# Side-chain recognition between a minibinder and a toluene tolerance protein

The target was the toluene tolerance protein from Rhodospirillales.

Target sequence: MEAIGRFTLGRYWNVATPAQQTEYQALFRKMVVNVYAQRFGDYKGQKFEVKSARPVGNEDVLVSSFIIPTDGSDNIQVDWRVRNRGGSFKIVDVLVAGVSMSVTQRSDFSSVIQRGGGKLDVLIDYLKQKS

Starting binder sequence: SNMTKEEITERFERNIKRYKRRIKQWKRHIKGTDEQIKEAGEEEKEEKEFLESNKEESELALYRTKRSMKRAKRRYRRAIQ

The predicted pose of the binder on its target:
Amino acid sequence: MEAIGRFTLGRYWNVATPAQQTEYQALFRKMVVNVYAQRFGDYKGQKFEVKSARPVGNEDVLVSSFIIPTDGSDNIQVDWRVRNRGGSFKIVDVLVAGVSMSVTQRSDFSSVIQRGGGKLDVLIDYLKQKS
Amino acid sequence: SNMTKEEITERFERNIKRYKRRIKQWKRHIKGTDEQIKEAGEEEKEEKEFLESNKEESELALYRTKRSMKRAKRRYRRAIQ
Repeated sequence: MEAIGRFTLGRYWNVATPAQQTEYQALFRKMVVNVYAQRFGDYKGQKFEVKSARPVGNEDVLVSSFIIPTDGSDNIQVDWRVRNRGGSFKIVDVLVAGVSMSVTQRSDFSSVIQRGGGKLDVLIDYLKQKS
Repeated sequence: SNMTKEEITERFERNIKRYKRRIKQWKRHIKGTDEQIKEAGEEEKEEKEFLESNKEESELALYRTKRSMKRAKRRYRRAIQ
């Protein structure tokens, strides 16, 4: 979770104070839980099947899975990017139908900060409102 | 299982609209990922590799979606002949 939060803040991580980094990570974690609970908590009768795993990048594995919608629409491929560092396995990204959630979130956060004049506190306030 | 030609057409049109929306979404996502790759510096090699691999996955998803739309169009033409 910390690696994803740091990635999604991009270049603004390096100008954040330790206090801002700590507060941001707590807010980011809460937002991720809320967003994923909303997206996947409403699925009824969904079937989740791990289909395959393949290496991506230098140290990651992409674990492919599918959600079968009840309305007859196409299956939704959900891929879990798992990083292994020293035997510690962590999810570092989720791809929904090929769309990286971390890359998307990084773009959104950058837009919020830029609209706020480049100030990280604007994003922190934004995340407080969403929590 | 015995749908009318009108029902087959209505379902097909909904599916094509859905495919076109996904294609637009993928193109936008790929463009955004490219912009992040260009912003990554040389010291951000790990980040750049992460972004490039994500872009590759999005390009594959775009290709699959276009291919699925082609197959749906062929299936539709056969169904209404």

Every structure and effect described here came from computational prediction rather than measurement.

## Binder positions near the target's Gly98 loop

Bottom line on the first step, Q25K: predicted binding was unaffected. Neither glutamine nor lysine made a steady target contact from this position in the binder's first helix, so the added charge had no evident partner. The binder's Trp26 gained a hydrogen bond to the backbone of target Ala97, but the starting design remained the incumbent.

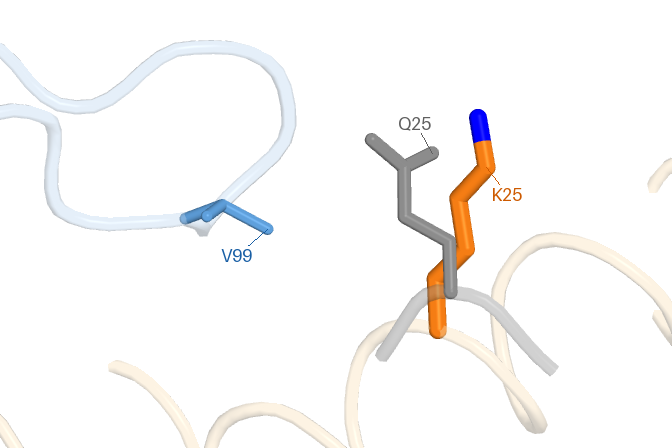
Q25K near target Val99, with the old side chain in gray, the new one in orange and the target's residues in blue. These views use one predicted model apiece and draw its polar contacts as dashes; the text follows the consensus of the predictions, so the two can differ.

When S58V was introduced into the binder's second helix, modelled binding stayed about the same. Serine and valine alike only grazed target Gly98, which suggested that little depended on the polarity of this side chain. Binder Trp26 lost its packing against target Ala97, and the edit was not kept.

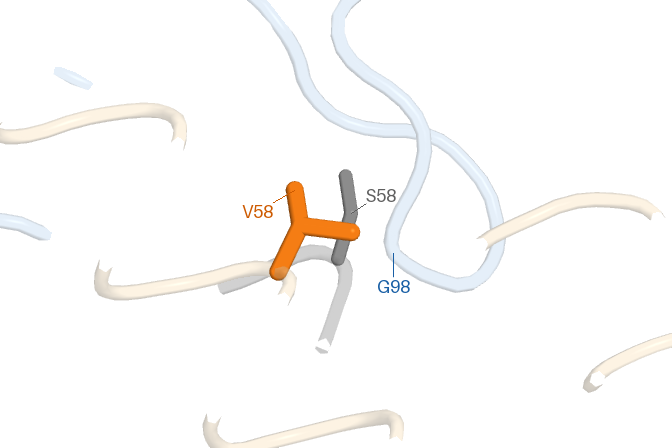
S58V beside target Gly98.

## The surface around target Phe7

In the presence of F50A, predicted binding appeared diminished. Phe50, in the binder's second helix, had rested against the target's helical Phe7 and its strand residues Arg81 and Asp93. The alanine variant could not be placed on the target with confidence. A methyl group was probably too small to cover the surface that the ring had buried, and Phe50 stayed.

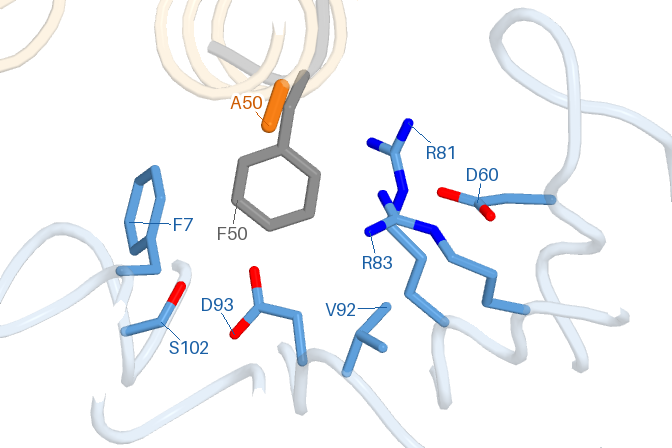
F50A among target residues including Phe7, Arg81 and Asp93.

The neighboring edit, L51Q, deserved a look because it impaired predicted binding. Binder Leu51 had also leaned on target Phe7, and glutamine left the binding arrangement uncertain. An amide is costly to strip of water unless it finds new hydrogen bonds, so it was plausibly a poor substitute for leucine against an aromatic ring. The edit was dropped.

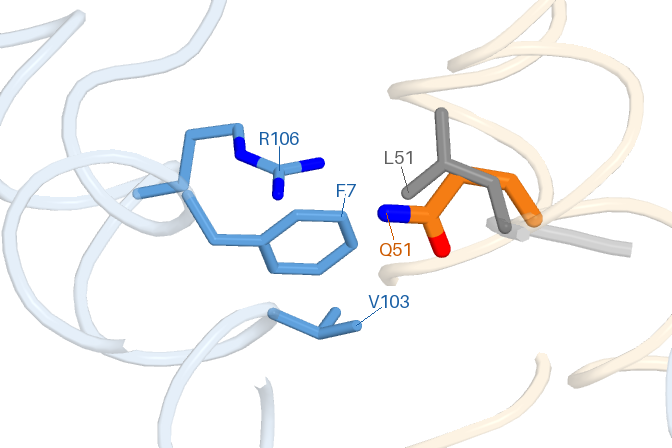
L51Q with target Phe7, Val103 and Arg106.

## The margins of the Gly98 loop

The A61N edit boosted predicted affinity for the target. Ala61, farther along the binder's second helix, had made no steady contact, whereas asparagine just reached target Gly98. Elsewhere, binder Trp26 and His29 lost their packing on target Ala97 and Ser100, respectively, and binder Asn54 lost its hydrogen bond to target Asp93. These contacts did not readily explain the gain. The variant became the incumbent, and later steps carried Asn61.

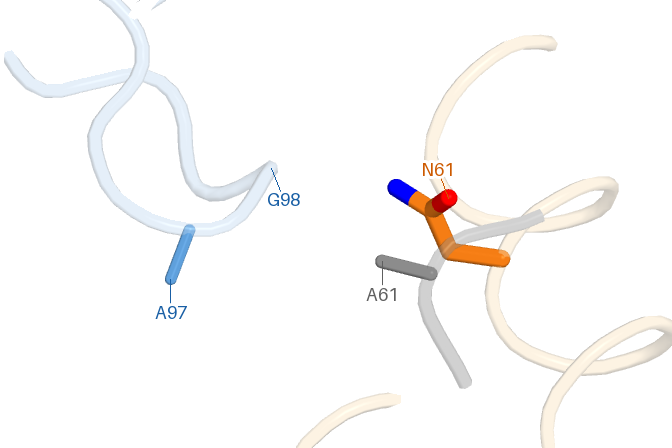
A61N beside target Ala97 and Gly98.

For R18K, the bottom line was no real change in computed binding. This first-helix position held no steady target contact with either residue, and the exchange preserved its charge. Binder Gln36 picked up a hydrogen bond to target Ser107 while binder Leu51 slipped off target Val103. The incumbent stood.

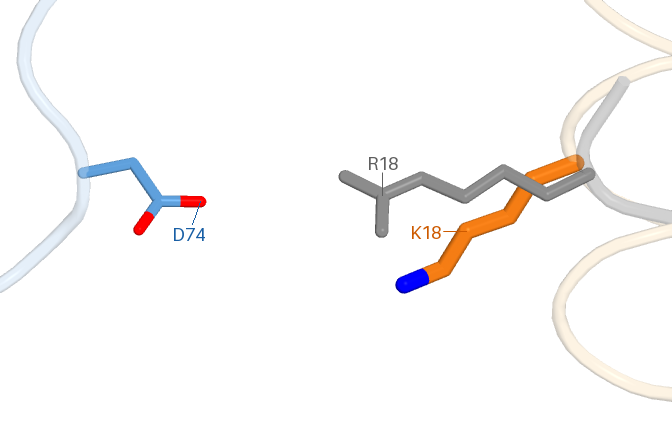
R18K near target Asp74.

## The target's strands and the flank of Phe7

With S53A introduced into the second helix, modelled binding weakened. The binder's serine had formed a hydrogen bond with target Arg81, which alanine only brushed. The bond between binder Glu49 and target Asn58 also disappeared. Removing the hydroxyl seemed to leave this position with little to offer, and the edit was rejected.

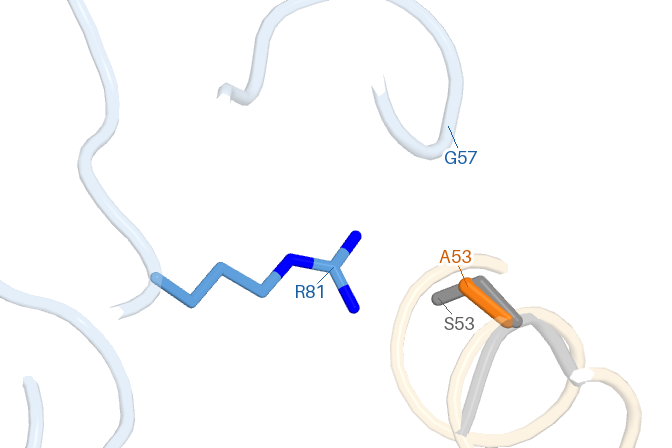
S53A with target Gly57 and Arg81.

In the presence of S53F, predicted binding appeared unaffected. Phenylalanine gave up the same two hydrogen bonds but packed against Val56 in a target strand. Binder Asn54 also settled against target Ser100, while binder His29 and Leu51 lost contact with target Val103 and Phe7, respectively. The bond to Arg81 was therefore replaceable: new packing may have supplied compensation that alanine could not. With no net advantage, Ser53 was retained.

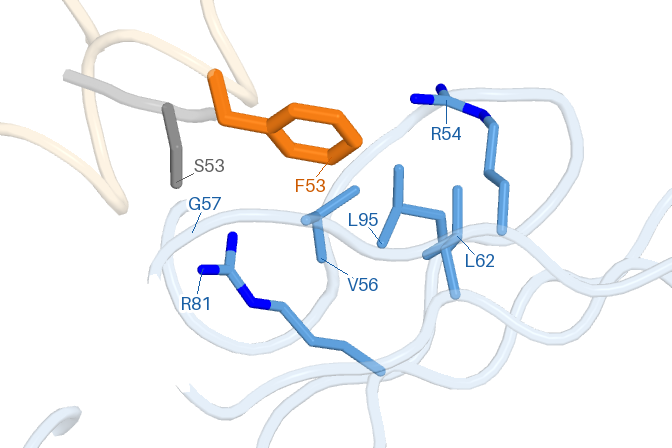
S53F among target residues including Val56 and Arg81.

E44T was instructive in that it did not move predicted binding. The position lay in a binder loop, where neither glutamate nor threonine engaged the target steadily. Binder Arg64 came close to the like-charged target Arg54, without an evident penalty. The incumbent was unchanged.

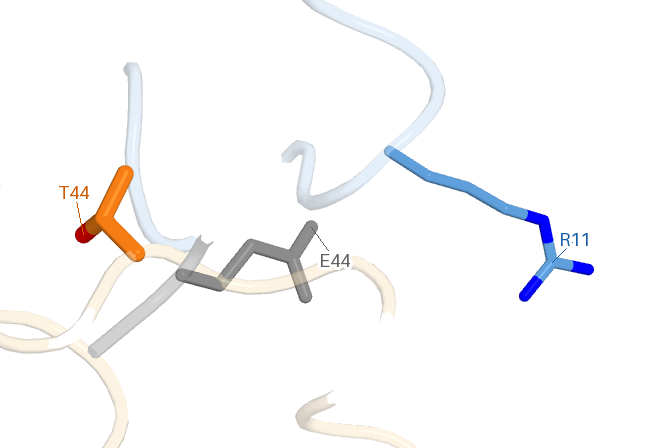
E44T near target Arg11.

The F50I edit spared predicted affinity. Isoleucine kept the contact with target Phe7, although it no longer reached Arg81 or Asp93. Binder Glu44 now engaged target Arg11 and took over the salt bridge to target Arg106 from binder Glu47, while binder His29 lost its packing on target Val103. Set beside F50A, this suggested that position 50 needed enough hydrophobic bulk to meet Phe7, but not necessarily a ring. Phe50 remained in the incumbent.

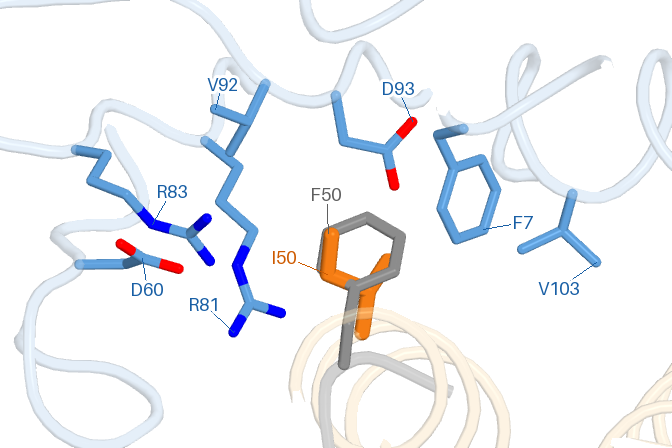
F50I among target residues including Phe7, Arg81 and Asp93.

## The target helix bearing Val103 and Arg106

The verdict on H29A was poorer predicted binding. His29, in the binder's first helix, had lain against target Val99 and Val103, spanning the junction of loop and helix. Alanine made no steady contact, and binder Leu51 lost its hold on target Phe7 as well. The imidazole ring probably provided coverage of the two valines that a methyl group could not. His29 was kept.

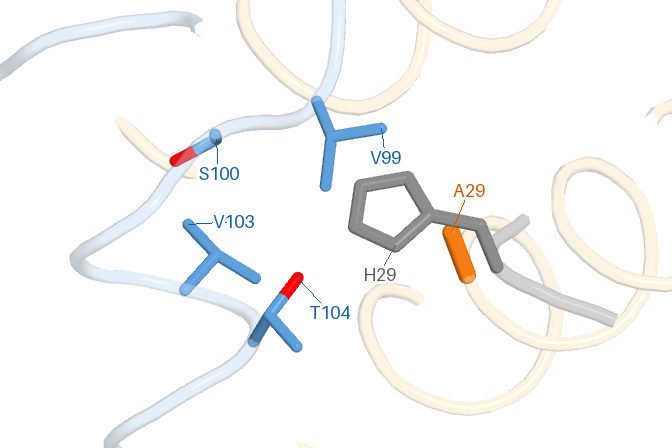
H29A with target Val99, Ser100, Val103 and Thr104.

When Q36R was introduced farther along the first helix, modelled binding weakened sharply. Binder Gln36 had hydrogen-bonded to the backbone of target Val103 and to Arg106, against which it also packed. The arginine variant yielded no reliable docked arrangement. A longer, positively charged side chain probably disturbed this geometry and repelled Arg106, and the edit was discarded.

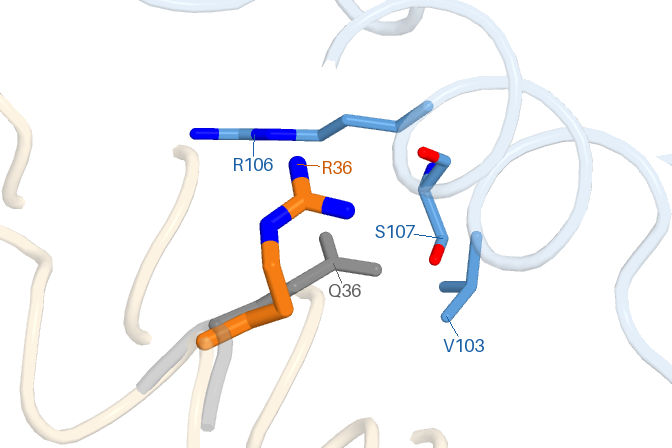
Q36R, with the variant laid onto the earlier design's pose, beside target Val103, Arg106 and Ser107.

In the presence of E47Y, predicted binding appeared greatly diminished. Glu47, in the binder's second helix, had combined packing on target Phe7 with a salt bridge to target Arg106. With tyrosine, the position of the binder could no longer be predicted confidently. Lost charge pairing, crowding by the ring, or both could have been responsible. The incumbent kept its glutamate.

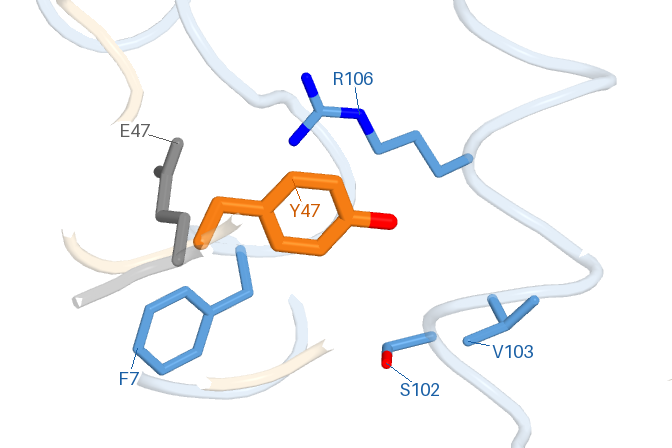
E47Y with target Phe7, Ser102, Val103 and Arg106.

G32I merited attention because it improved predicted binding. Gly32, in the binder's first helix, had made no steady contact, while isoleucine lightly touched target Val103 and Ser107. Binder His29 regained its packing and backbone hydrogen bond with target Ser100, although binder Leu51 and Asn54 drew away from Val103. Replacing glycine generally steadies a helix, which may have mattered as much as the faint new contacts. Ile32 joined Asn61 in the new incumbent.

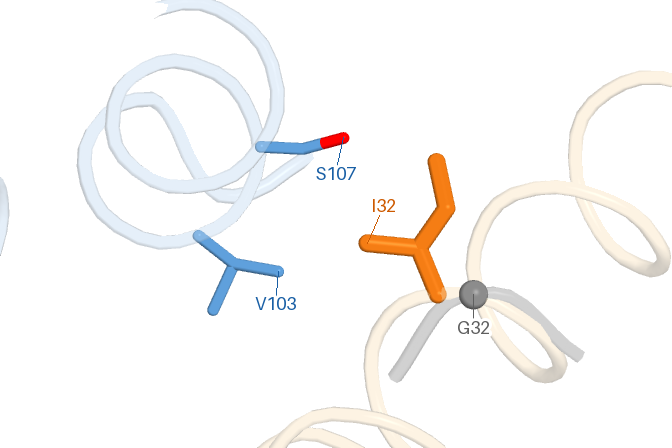
G32I beside target Val103 and Ser107.

## Charge beside target Phe7

The L51E edit severely compromised predicted affinity. Glutamate still lay against target Phe7, and binder Ile32, Thr33 and Asn54 gained packing on target Val103. However, binder Glu47 lost its salt bridge to target Arg106, and binder Arg22 and Glu49 lost their hydrogen bonds to target Ala97 and Asn58, respectively. Together with L51Q, this implied that the site favored a nonpolar side chain, with a carboxylate especially costly to bury. Leu51 stayed.

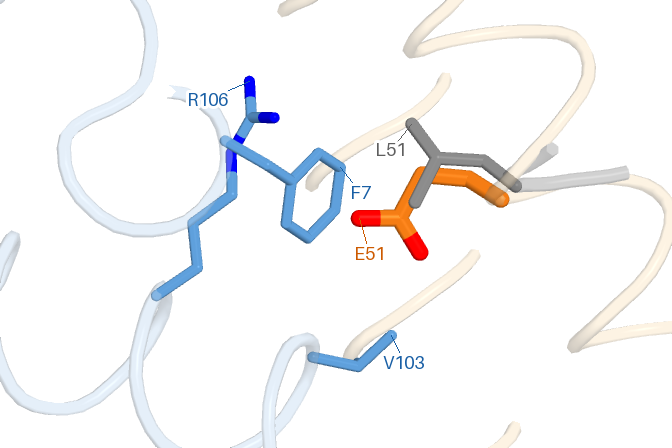
L51E with target Phe7, Val103 and Arg106.

The bottom line on E47D was essentially unchanged predicted binding. The shorter acid preserved both the packing on target Phe7 and the salt bridge to Arg106, and it added a bridge to target Arg6. Binder Glu44 also engaged target Arg11 and Arg106, while binder Glu49 lost its bond to target Asn58. In contrast to tyrosine, either acid appeared to suit this arginine-rich site. The extra pairings brought no net gain, and Glu47 was retained.

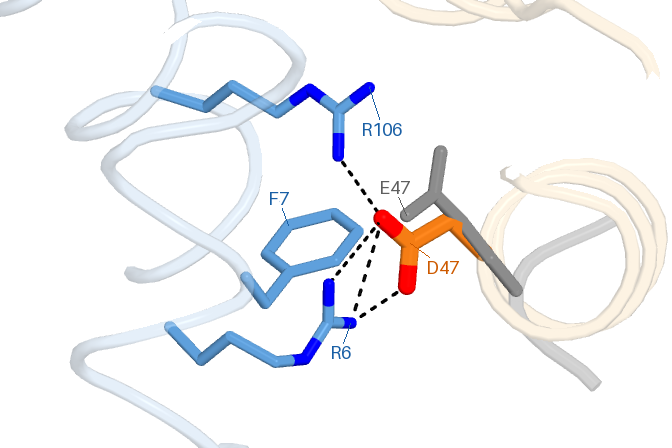
E47D with target Arg6, Phe7 and Arg106.

## The backbone of target Ala97

Once R22Y was introduced into the first helix, modelled binding weakened. Binder Arg22 had donated a hydrogen bond to the backbone of target Ala97, whereas tyrosine made no steady contact. The long, flexible arginine was presumably better able to reach the loop's carbonyl oxygen. The edit was not adopted.

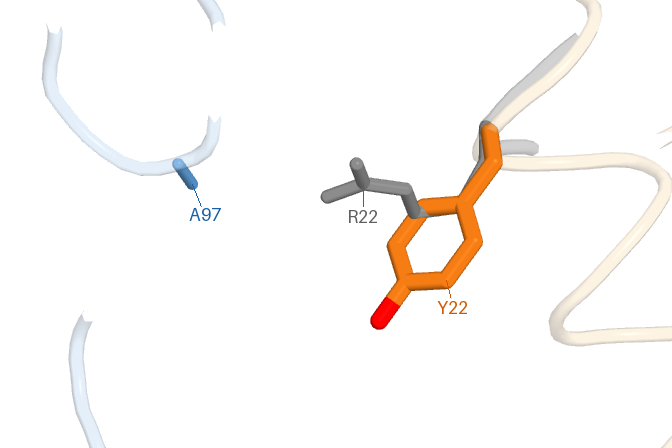
R22Y near target Ala97.

In the presence of W26N, predicted binding appeared enhanced. Trp26, about a turn along from Arg22, had packed against target Gly98 and Val99. Asparagine instead formed a hydrogen bond to the backbone of target Ala97, as Arg22 relinquished its own. Binder Tyr19 gained packing and a hydrogen bond with target Asp74. Binder Glu49 moved from target Asn58 to Gly57, and binder Glu46 lost its salt bridge to target Arg85. The compact amide may have let the helix sit more favorably against the loop, although so many shifts prevented crediting any one contact. The edit was kept.

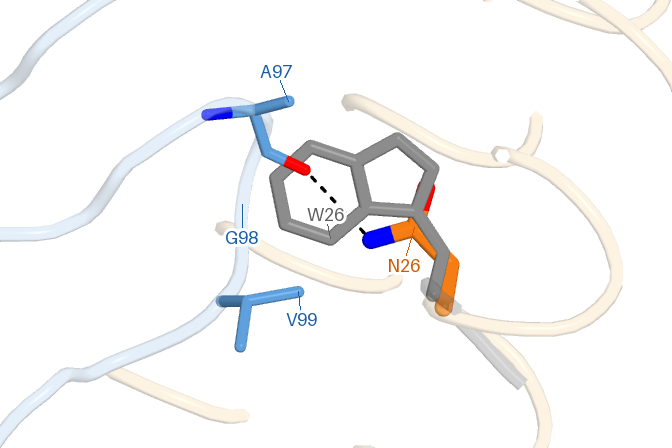
W26N, with the old binder laid onto the new pose, beside target Ala97, Gly98 and Val99.

## The assembled interface

The best design overall combined A61N, G32I and W26N. Its predicted binding was far better than that of the starting design, and its interface was modelled with confidence.

Final binder sequence: SNMTKEEITERFERNIKRYKRRIKQNKRHIKITDEQIKEAGEEEKEEKEFLESNKEESELNLYRTKRSMKRAKRRYRRAIQ

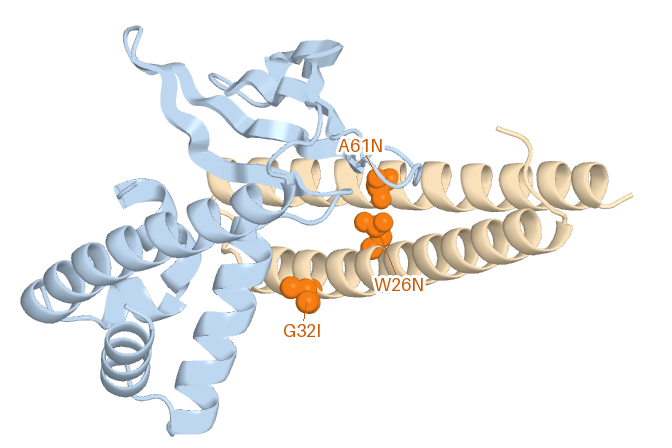
The whole final complex, with the target in pale blue, the binder in pale orange and the side chains that differ from the start as orange spheres.

The predictions favored hydrophobic cover for target Phe7, supplied by phenylalanine or isoleucine at binder position 50 and leucine at 51. Beside target Arg106, they favored an acid at binder position 47 and a neutral glutamine at 36, which also bonded to the backbone of target Val103. Binder His29 covered target Val99 and Val103. Isoleucine was preferred to glycine at binder position 32, even though it made no firm contact in the final model.

Along the target's Ala97–Gly98 loop, the predictions favored asparagines at binder positions 26 and 61, the first bonding to the backbone and the second packing against the loop. Binder Ser58 and Asn54 added hydrogen bonds to target Gly98 and to Asp93 and Ser100, respectively, while binder Glu39, Glu49 and Glu57 paired with target Arg11, Arg81 and Arg54. Among these supporting positions only 58 was edited, and it tolerated valine.

The changes to avoid, according to the predictions, were alanine at binder positions 29, 50 or 53, a polar or charged side chain at 51, arginine at 36, and tyrosine at 47. Tyrosine at 22 was also disfavored while arginine there supplied the bond to target Ala97.